# Fitting a nanobody to a Xanthomarina prophage protein

A tyrosine sits midway along the site's helical stretch, between hydrophobic residues and a run of lysines and arginines, with loops and short strands nearby. The target is a prophage protein from Xanthomarina, and the binder is a 123-residue nanobody.

Target sequence: MKNLICSLKGHDFKITRRVTDYVNEYQCVQCKKQMSTNENGALTPLTQKQKEINSVLNYIHRKKKRKAAQLTTNY

Starting nanobody: QVQLQESGGGLVQAGGSLRLSCTASGRIDSNYDMGWFRQAPGKEREFVATVDWGDGSTDYADSVKGRFTISRDNAKNTVYLQMNSLKPEDTAVYYCAAIGFDSRGGYRYSFYWGQGTQVTVSS

Folding the sequences together gives this model.
Amino acid sequence: MKNLICSLKGHDFKITRRVTDYVNEYQCVQCKKQMSTNENGALTPLTQKQKEINSVLNYIHRKKKRKAAQLTTNY
Amino acid sequence: QVQLQESGGGLVQAGGSLRLSCTASGRIDSNYDMGWFRQAPGKEREFVATVDWGDGSTDYADSVKGRFTISRDNAKNTVYLQMNSLKPEDTAVYYCAAIGFDSRGGYRYSFYWGQGTQVTVSS
């Protein structure tokens, strides 16, 4: 019942976390359903398994960003 | 597709050492990182160490720096984790991972886990 607006109009997803340049976490502003970009670029429910994957992806992404910044250093 | 096979876990006394191995079946490109993550009971999986497959650079969690060493053998598609000066808080299931991006931070990613190997450090 609380998802009647989503049933009529579809979900209105907003980004809640940027995991990498491409992978994001989302939440619907009406029903609070959570989604994530998966490995194929599609949206999938933000399960606990996907949260664990996203934490690892975020760590590796940040590591690569730090490494790239060091290689292009302007002191 | 990449399949990862871990070995080397076990029971060890505090202060002891173990060496973990993880062999990848399949192609690991220079765009991959390989590494180790661990999960203690009731906790989330945490980063331990990684090696960039392209240039061999390494990174470590602060909690293991100076005690753990990650290394690779490109010819065998194998990553190793030498764990020295083990502490009871190192007790966890250790998972090998291979993480590849379609480009640097690009559209797709490939992510493979091993099945995990138990490391138990008794006091």

All structures and outcomes here are computed predictions, untested by experiment. Each step alters the template, the best design so far, and only improvements carry forward. Numbering is sequential along each chain, not by an antibody scheme. Residues belong to the binder unless marked as the target's.

## The CDR3 edge and CDR1

Q: How does p.Arg108Lys in CDR3 compare with the starting template?

A: It is predicted to match the template, which stays. Arginine only grazes target Glu39, and lysine grazes target Glu39 and Asn40. With the charge preserved, little seems to be at stake.

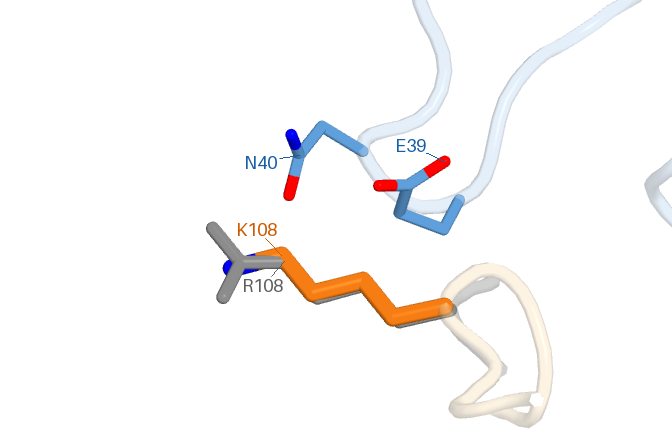
p.Arg108Lys, with the old side chain gray, the new one orange, and target Glu39 and Asn40 blue. These views use one predicted model apiece and draw its polar contacts as dashes; the discussion ignores those that don't recur across predictions.

Q: How does binding shift, if at all, with p.Asp33Asn in CDR1?

A: Predicted binding shifts downward. Asp33 rests against target Ile60 and forms salt bridges with target Lys63 and Lys64. The variant has no reliable pose, but the lost negative charge is a plausible cause.

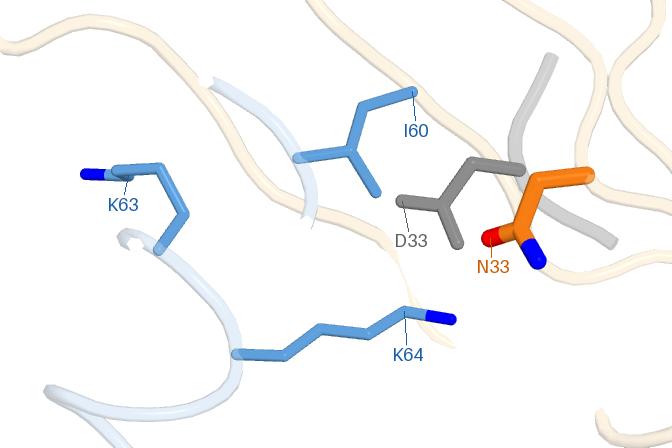
p.Asp33Asn beside target Ile60, Lys63 and Lys64.

## CDR3 and the hydrophobic face

Q: Where does p.Ile99Trp land relative to the template?

A: Below it, by prediction. Ile99 lies against target Val56. The bulky indole may not fit there, though the variant cannot be placed with confidence.

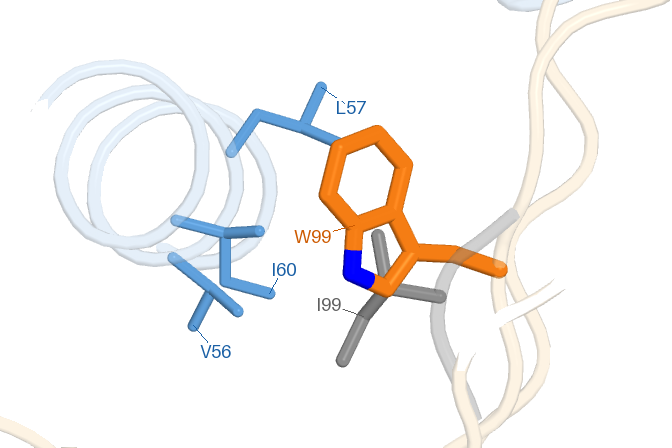
p.Ile99Trp near target Val56, Leu57 and Ile60.

Q: How does p.Phe111Lys affect the binder?

A: It probably underperforms the template. Phe111 covers target Ile53, Val56 and Leu57. No dependable pose emerges for lysine, whose charge would likely be costly to bury there.

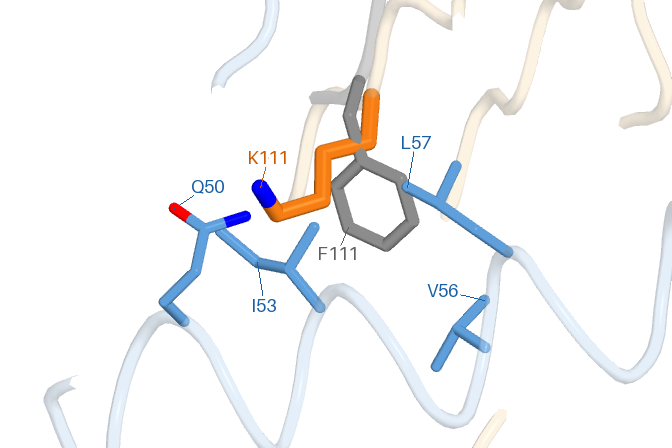
p.Phe111Lys laid onto the earlier pose, with target Ile53, Val56 and Leu57.

Q: Does binding shift with p.Tyr109Asn?

A: It is predicted to fall. Tyr109 nestles among target Val23, Asn38, Glu39, Ile53 and Leu57, hydrogen bonding to the target's Gln50 and Glu39 backbone. Asparagine is probably too small to span this site, although its pose is uncertain.

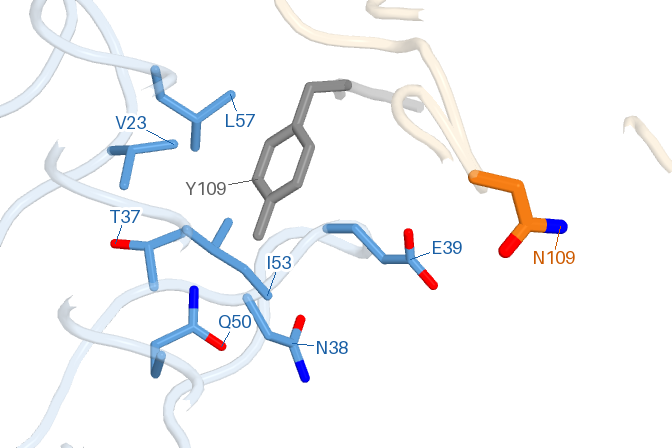
p.Tyr109Asn laid onto the earlier pose, with target Val23, Glu39, Gln50 and Ile53.

Q: Where does p.Tyr109Thr land?

A: Its computed standing is below the template, again without a trustworthy pose. Threonine keeps a hydroxyl but presumably lacks the ring's surface and its reach toward target Gln50.

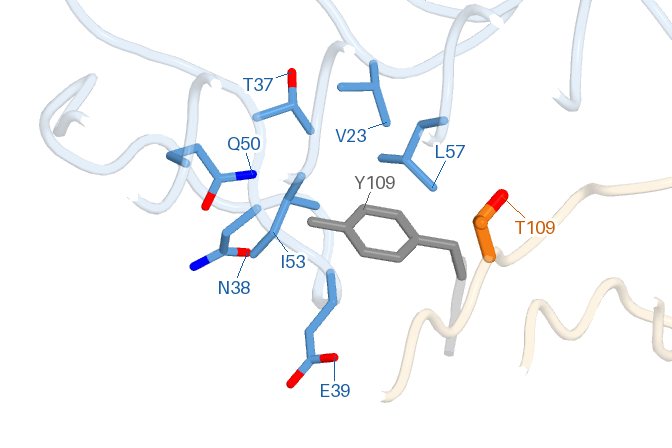
p.Tyr109Thr laid onto the earlier pose, with target Asn38, Glu39, Gln50 and Leu57.

## CDR2 and CDR3 along the helix

Q: How do p.Ser57Trp in CDR2 and p.Asp102Tyr in CDR3 perform together?

A: They are predicted to outperform the template, and both carry forward. Ser57 hydrogen bonds to target Lys67, whereas tryptophan lies against target Lys63 and Lys67, whose long carbon chains can suit an aromatic ring. Thr50 also gains packing and a hydrogen bond with target Tyr59. Position 102 has no lasting target contact before or after, but neither substitution can be credited alone.

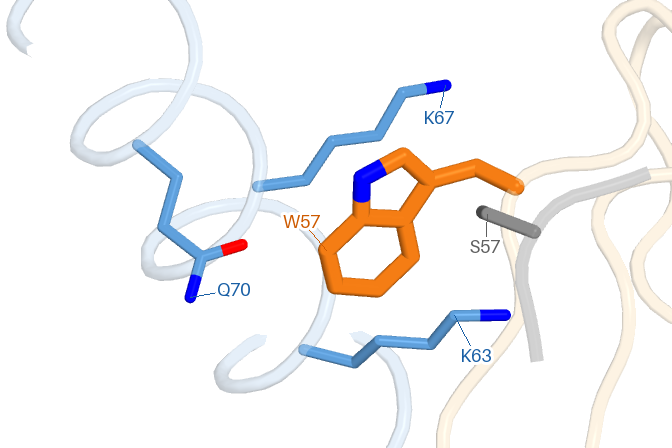
p.Ser57Trp beside target Lys63, Lys67 and Gln70.

Q: What happens to binding with p.Tyr109Ile?

A: Modelled binding drops sharply. Isoleucine touches only target Val56 and Leu57, giving up tyrosine's hydrogen bonds and loop contact. The nanobody shifts: Phe37 leaves target Val56, and Asp33 trades target Ile60 and Lys64 for new contacts with target Tyr59 and Lys63.

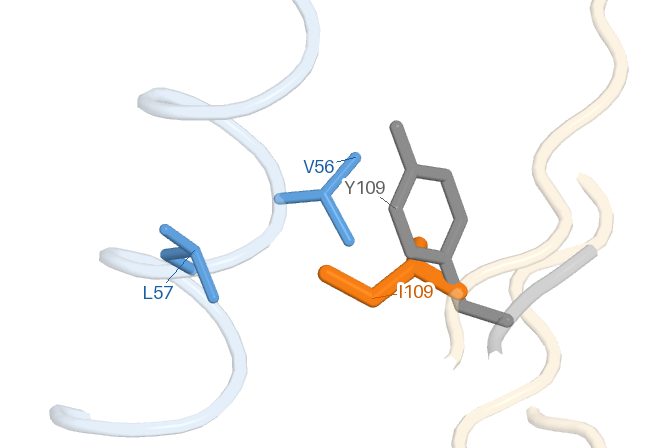
p.Tyr109Ile with target Val56 and Leu57, the old binder laid onto the new pose.

Q: Where does p.Phe111Leu stand against the template?

A: On par in the prediction, so Phe111 stays. Both side chains contact target Ile53 and Val56. Given the lysine result, hydrophobicity appears to matter more than aromaticity here.

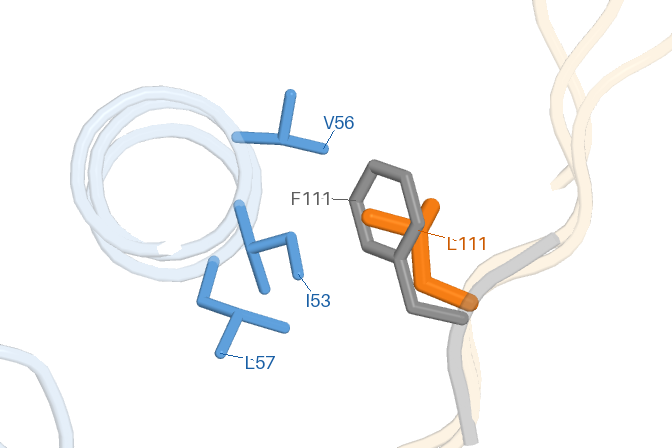
p.Phe111Leu beside target Ile53, Val56 and Leu57.

Q: How do p.Asp52Gln and p.Trp57Asp together affect the binder?

A: The pair probably underperforms the template. Position 52 loses its salt bridge to target Lys67 and merely brushes target Lys64. Asp57 takes over that bridge but lacks tryptophan's contact with target Lys63, and Asp59 loses its bridge to target Arg66. Moving the charge apparently fails to compensate, though the two effects cannot be separated.

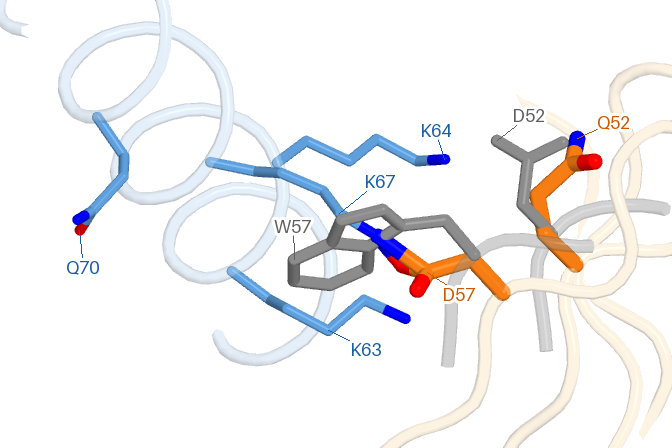
p.Asp52Gln and p.Trp57Asp near target Lys63, Lys64 and Lys67.

Q: How does binding respond to p.Asp59Gly in CDR2?

A: It is expected to weaken. Asp59 hydrogen bonds to target Tyr59, leans on target Lys63 and pairs with target Arg66. Glycine has no side chain to do this, and Thr50 also loses its hold on target Tyr59.

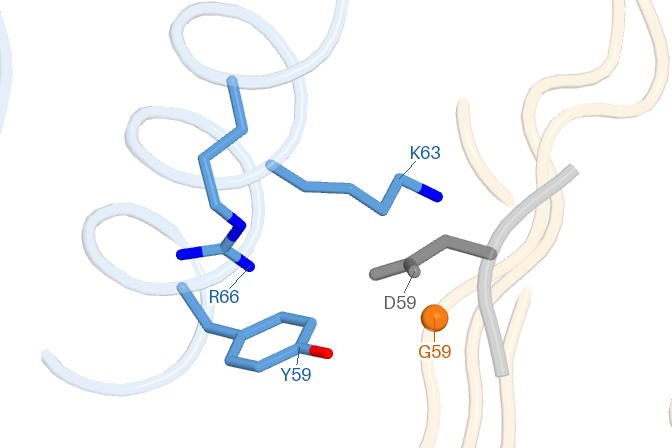
p.Asp59Gly beside target Tyr59, Lys63 and Arg66.

## CDR3 between the helix and the loops

Q: Where does p.Tyr109Trp land?

A: It is predicted to land below the template. Tryptophan keeps much of the packing but loses target Val23 and the hydrogen bonds to target Gln50 and Glu39. Aromatic bulk alone seems insufficient.

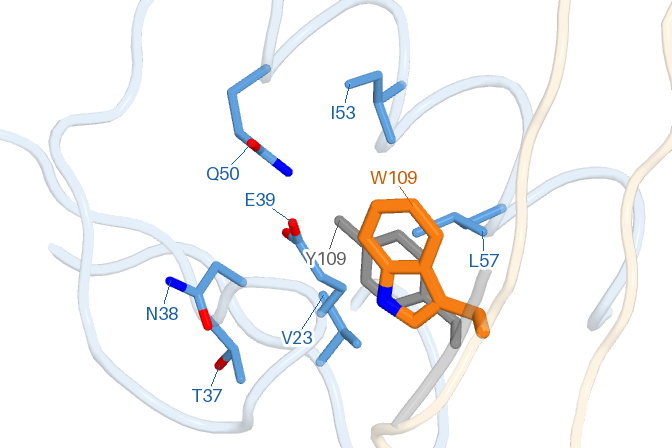
p.Tyr109Trp among target Val23, Asn38, Glu39, Gln50 and Ile53.

Q: How does p.Phe101Ile compare with the template?

A: It probably outperforms it, and becomes the new template. Isoleucine keeps contact with target Thr20, Leu57 and Ile60 and exchanges target Lys64 for His61. The smaller, branched side chain may let CDR3 settle differently: Ser103 replaces Tyr107 against target Tyr22, while Arg108 reaches target Gly41 and takes over Tyr109's backbone hydrogen bond with target Glu39.

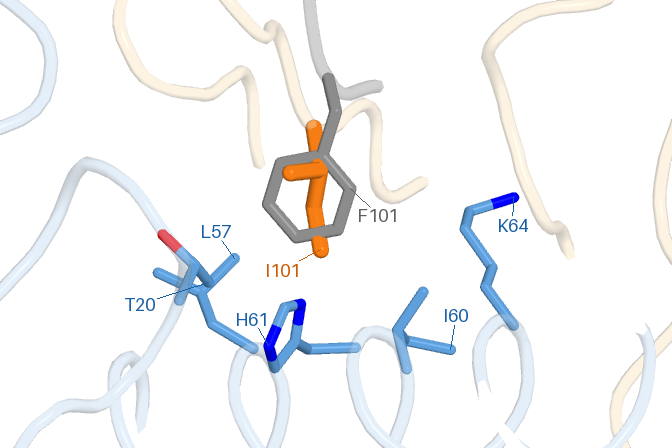
p.Phe101Ile among target Thr20, Leu57, Ile60, His61 and Lys64.

Q: Does binding shift with p.Ile101Tyr?

A: Computed binding shifts downward. Tyrosine hydrogen bonds to target His61 but leaves target Leu57, and the new Ser103 and Arg108 contacts disappear. As with phenylalanine, a ring here seems to hinder that loop arrangement.

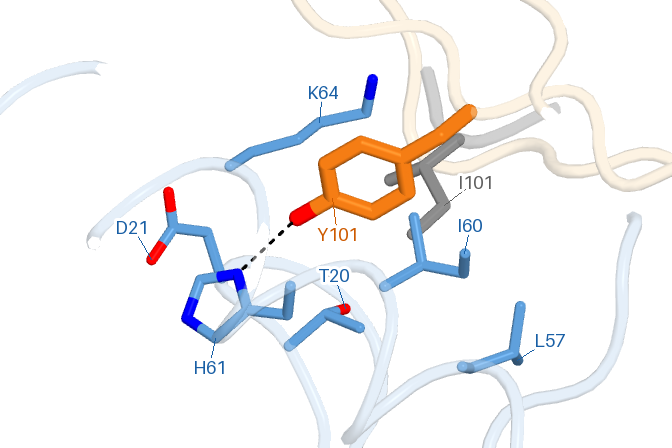
p.Ile101Tyr among target Thr20, Leu57, Ile60, His61 and Lys64.

Q: Where does p.Tyr107Val land relative to the template?

A: Above it, by prediction, and Val107 carries forward. Tyrosine rests on target Asn40, whereas valine only skims target Glu39 and Asn40. Its own contacts do not explain the gain, which may be indirect: Arg108 adds a hydrogen bond to the backbone of target Tyr22.

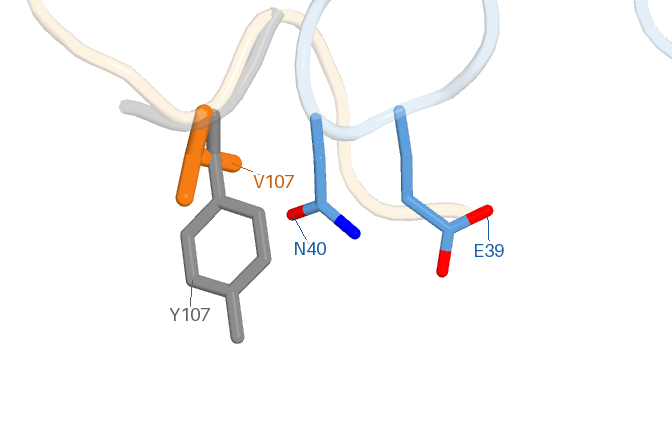
p.Tyr107Val beside target Glu39 and Asn40.

Q: How does p.Arg108Lys perform on this template?

A: It probably matches it, so Arg108 stays. Lysine loses the bond to target Tyr22 but still lies against target Glu39 and Gly41, keeping the backbone hydrogen bond with the former. The lost bond thus appears dispensable.

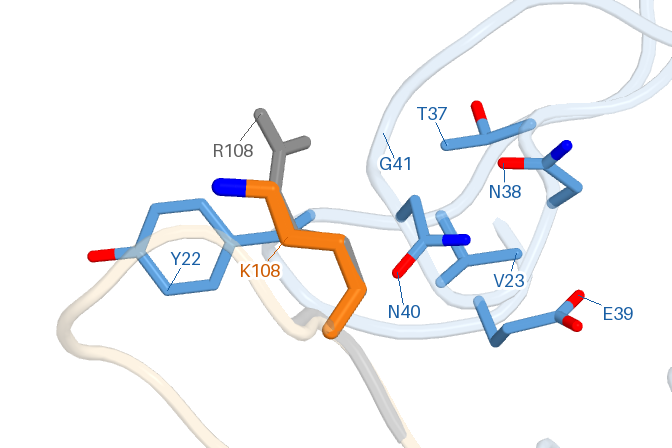
p.Arg108Lys near target Tyr22, Glu39 and Gly41.

## The basic patch and the target loops

Q: How does binding shift, if at all, with p.Asp55Gln in CDR2?

A: Predicted binding is about unchanged, and Asp55 stays. Glutamine makes no stable contact, and target Lys67 loses its salt bridges to positions 55 and 52. New Trp57 contacts with target Lys64 and Leu71 may offset this.

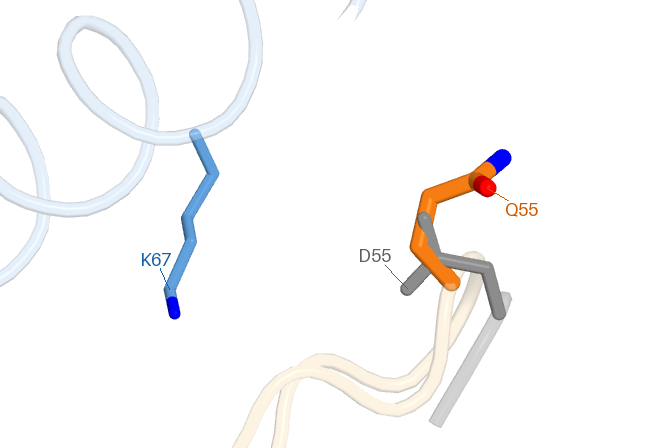
p.Asp55Gln near target Lys67.

Q: Where does p.Arg108Ser land?

A: Below the template, as modelled. Serine keeps target Glu39 and hydrogen bonds to the backbones of target Asn38 and Gly41, but loses the bond to target Tyr22 and the packing against target Gly41. Since lysine is tolerated, length or positive charge may be what counts.

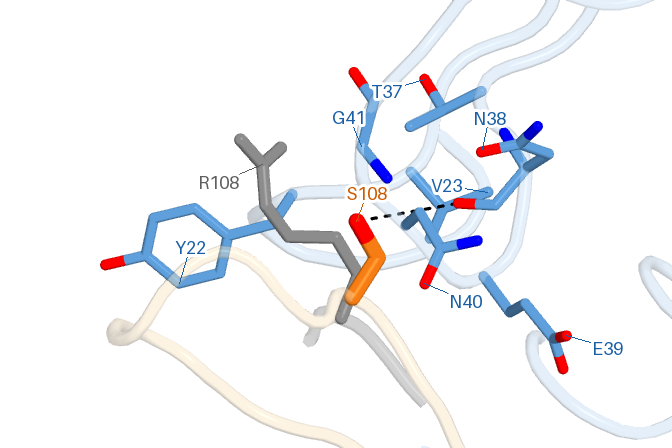
p.Arg108Ser near target Tyr22, Asn38, Glu39 and Gly41.

Q: How do p.Thr50Arg in CDR2 and p.Ile101Thr in CDR3 together affect the binder?

A: They are predicted to underperform the template by a wide margin. Arginine gives up Thr50's hydrogen bonds to target Tyr59 and Lys63 and brings positive charge close to target Lys64. Thr101 loses isoleucine's packing, and salt bridges from Asp33 to target Lys63 and from Asp52 to target Lys64 break. Repulsion and lost hydrophobic contact may both contribute.

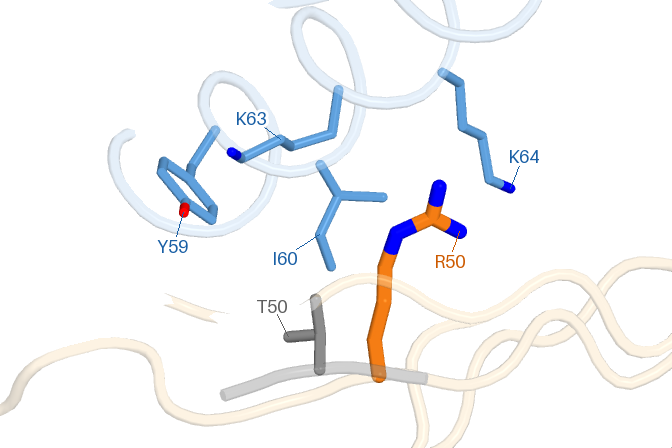
p.Thr50Arg beside target Tyr59, Ile60, Lys63 and Lys64.

## The whole interface

The best design carries p.Ser57Trp, p.Phe101Ile, p.Asp102Tyr and p.Tyr107Val. It is predicted to be far better than the start, with moderate confidence in its interface.

Final nanobody: QVQLQESGGGLVQAGGSLRLSCTASGRIDSNYDMGWFRQAPGKEREFVATVDWGDGWTDYADSVKGRFTISRDNAKNTVYLQMNSLKPEDTAVYYCAAIGIYSRGGVRYSFYWGQGTQVTVSS

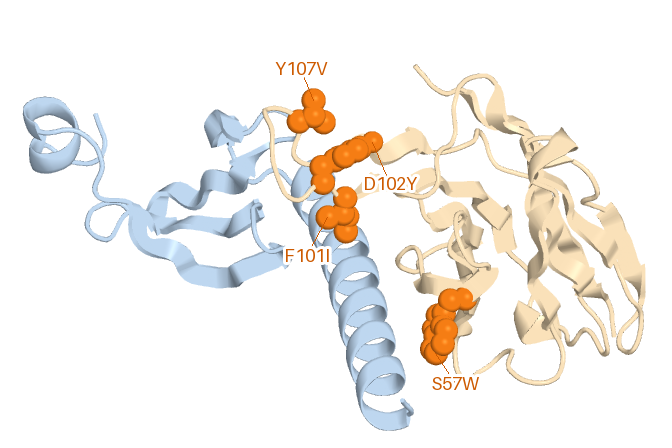
The final complex, with the target pale blue, the binder pale orange and side chains that differ from the start as orange spheres.

Against target Ile53, Val56, Leu57 and Ile60, the predictions favor hydrophobic side chains of fitting size: isoleucine at binder positions 99 and 101, and phenylalanine or leucine at 111. Tyr109, which combines broad packing with a hydrogen bond to target Gln50, is preferred to every replacement tried. Beside the target loops, they favor valine over tyrosine at 107 and a long, basic residue at 108.

Opposite target Lys63, Lys64, Arg66 and Lys67, the predictions favor aspartates at 33 and 59, while Asp55 appears replaceable. Thr50, Asp52 and Trp57 also appear to suit this patch, though the evidence comes from paired substitutions. The choices to avoid, as modelled, are large rings at 99 or 101, lysine at 111, serine at 108 and, probably, positive charge facing the target's lysines.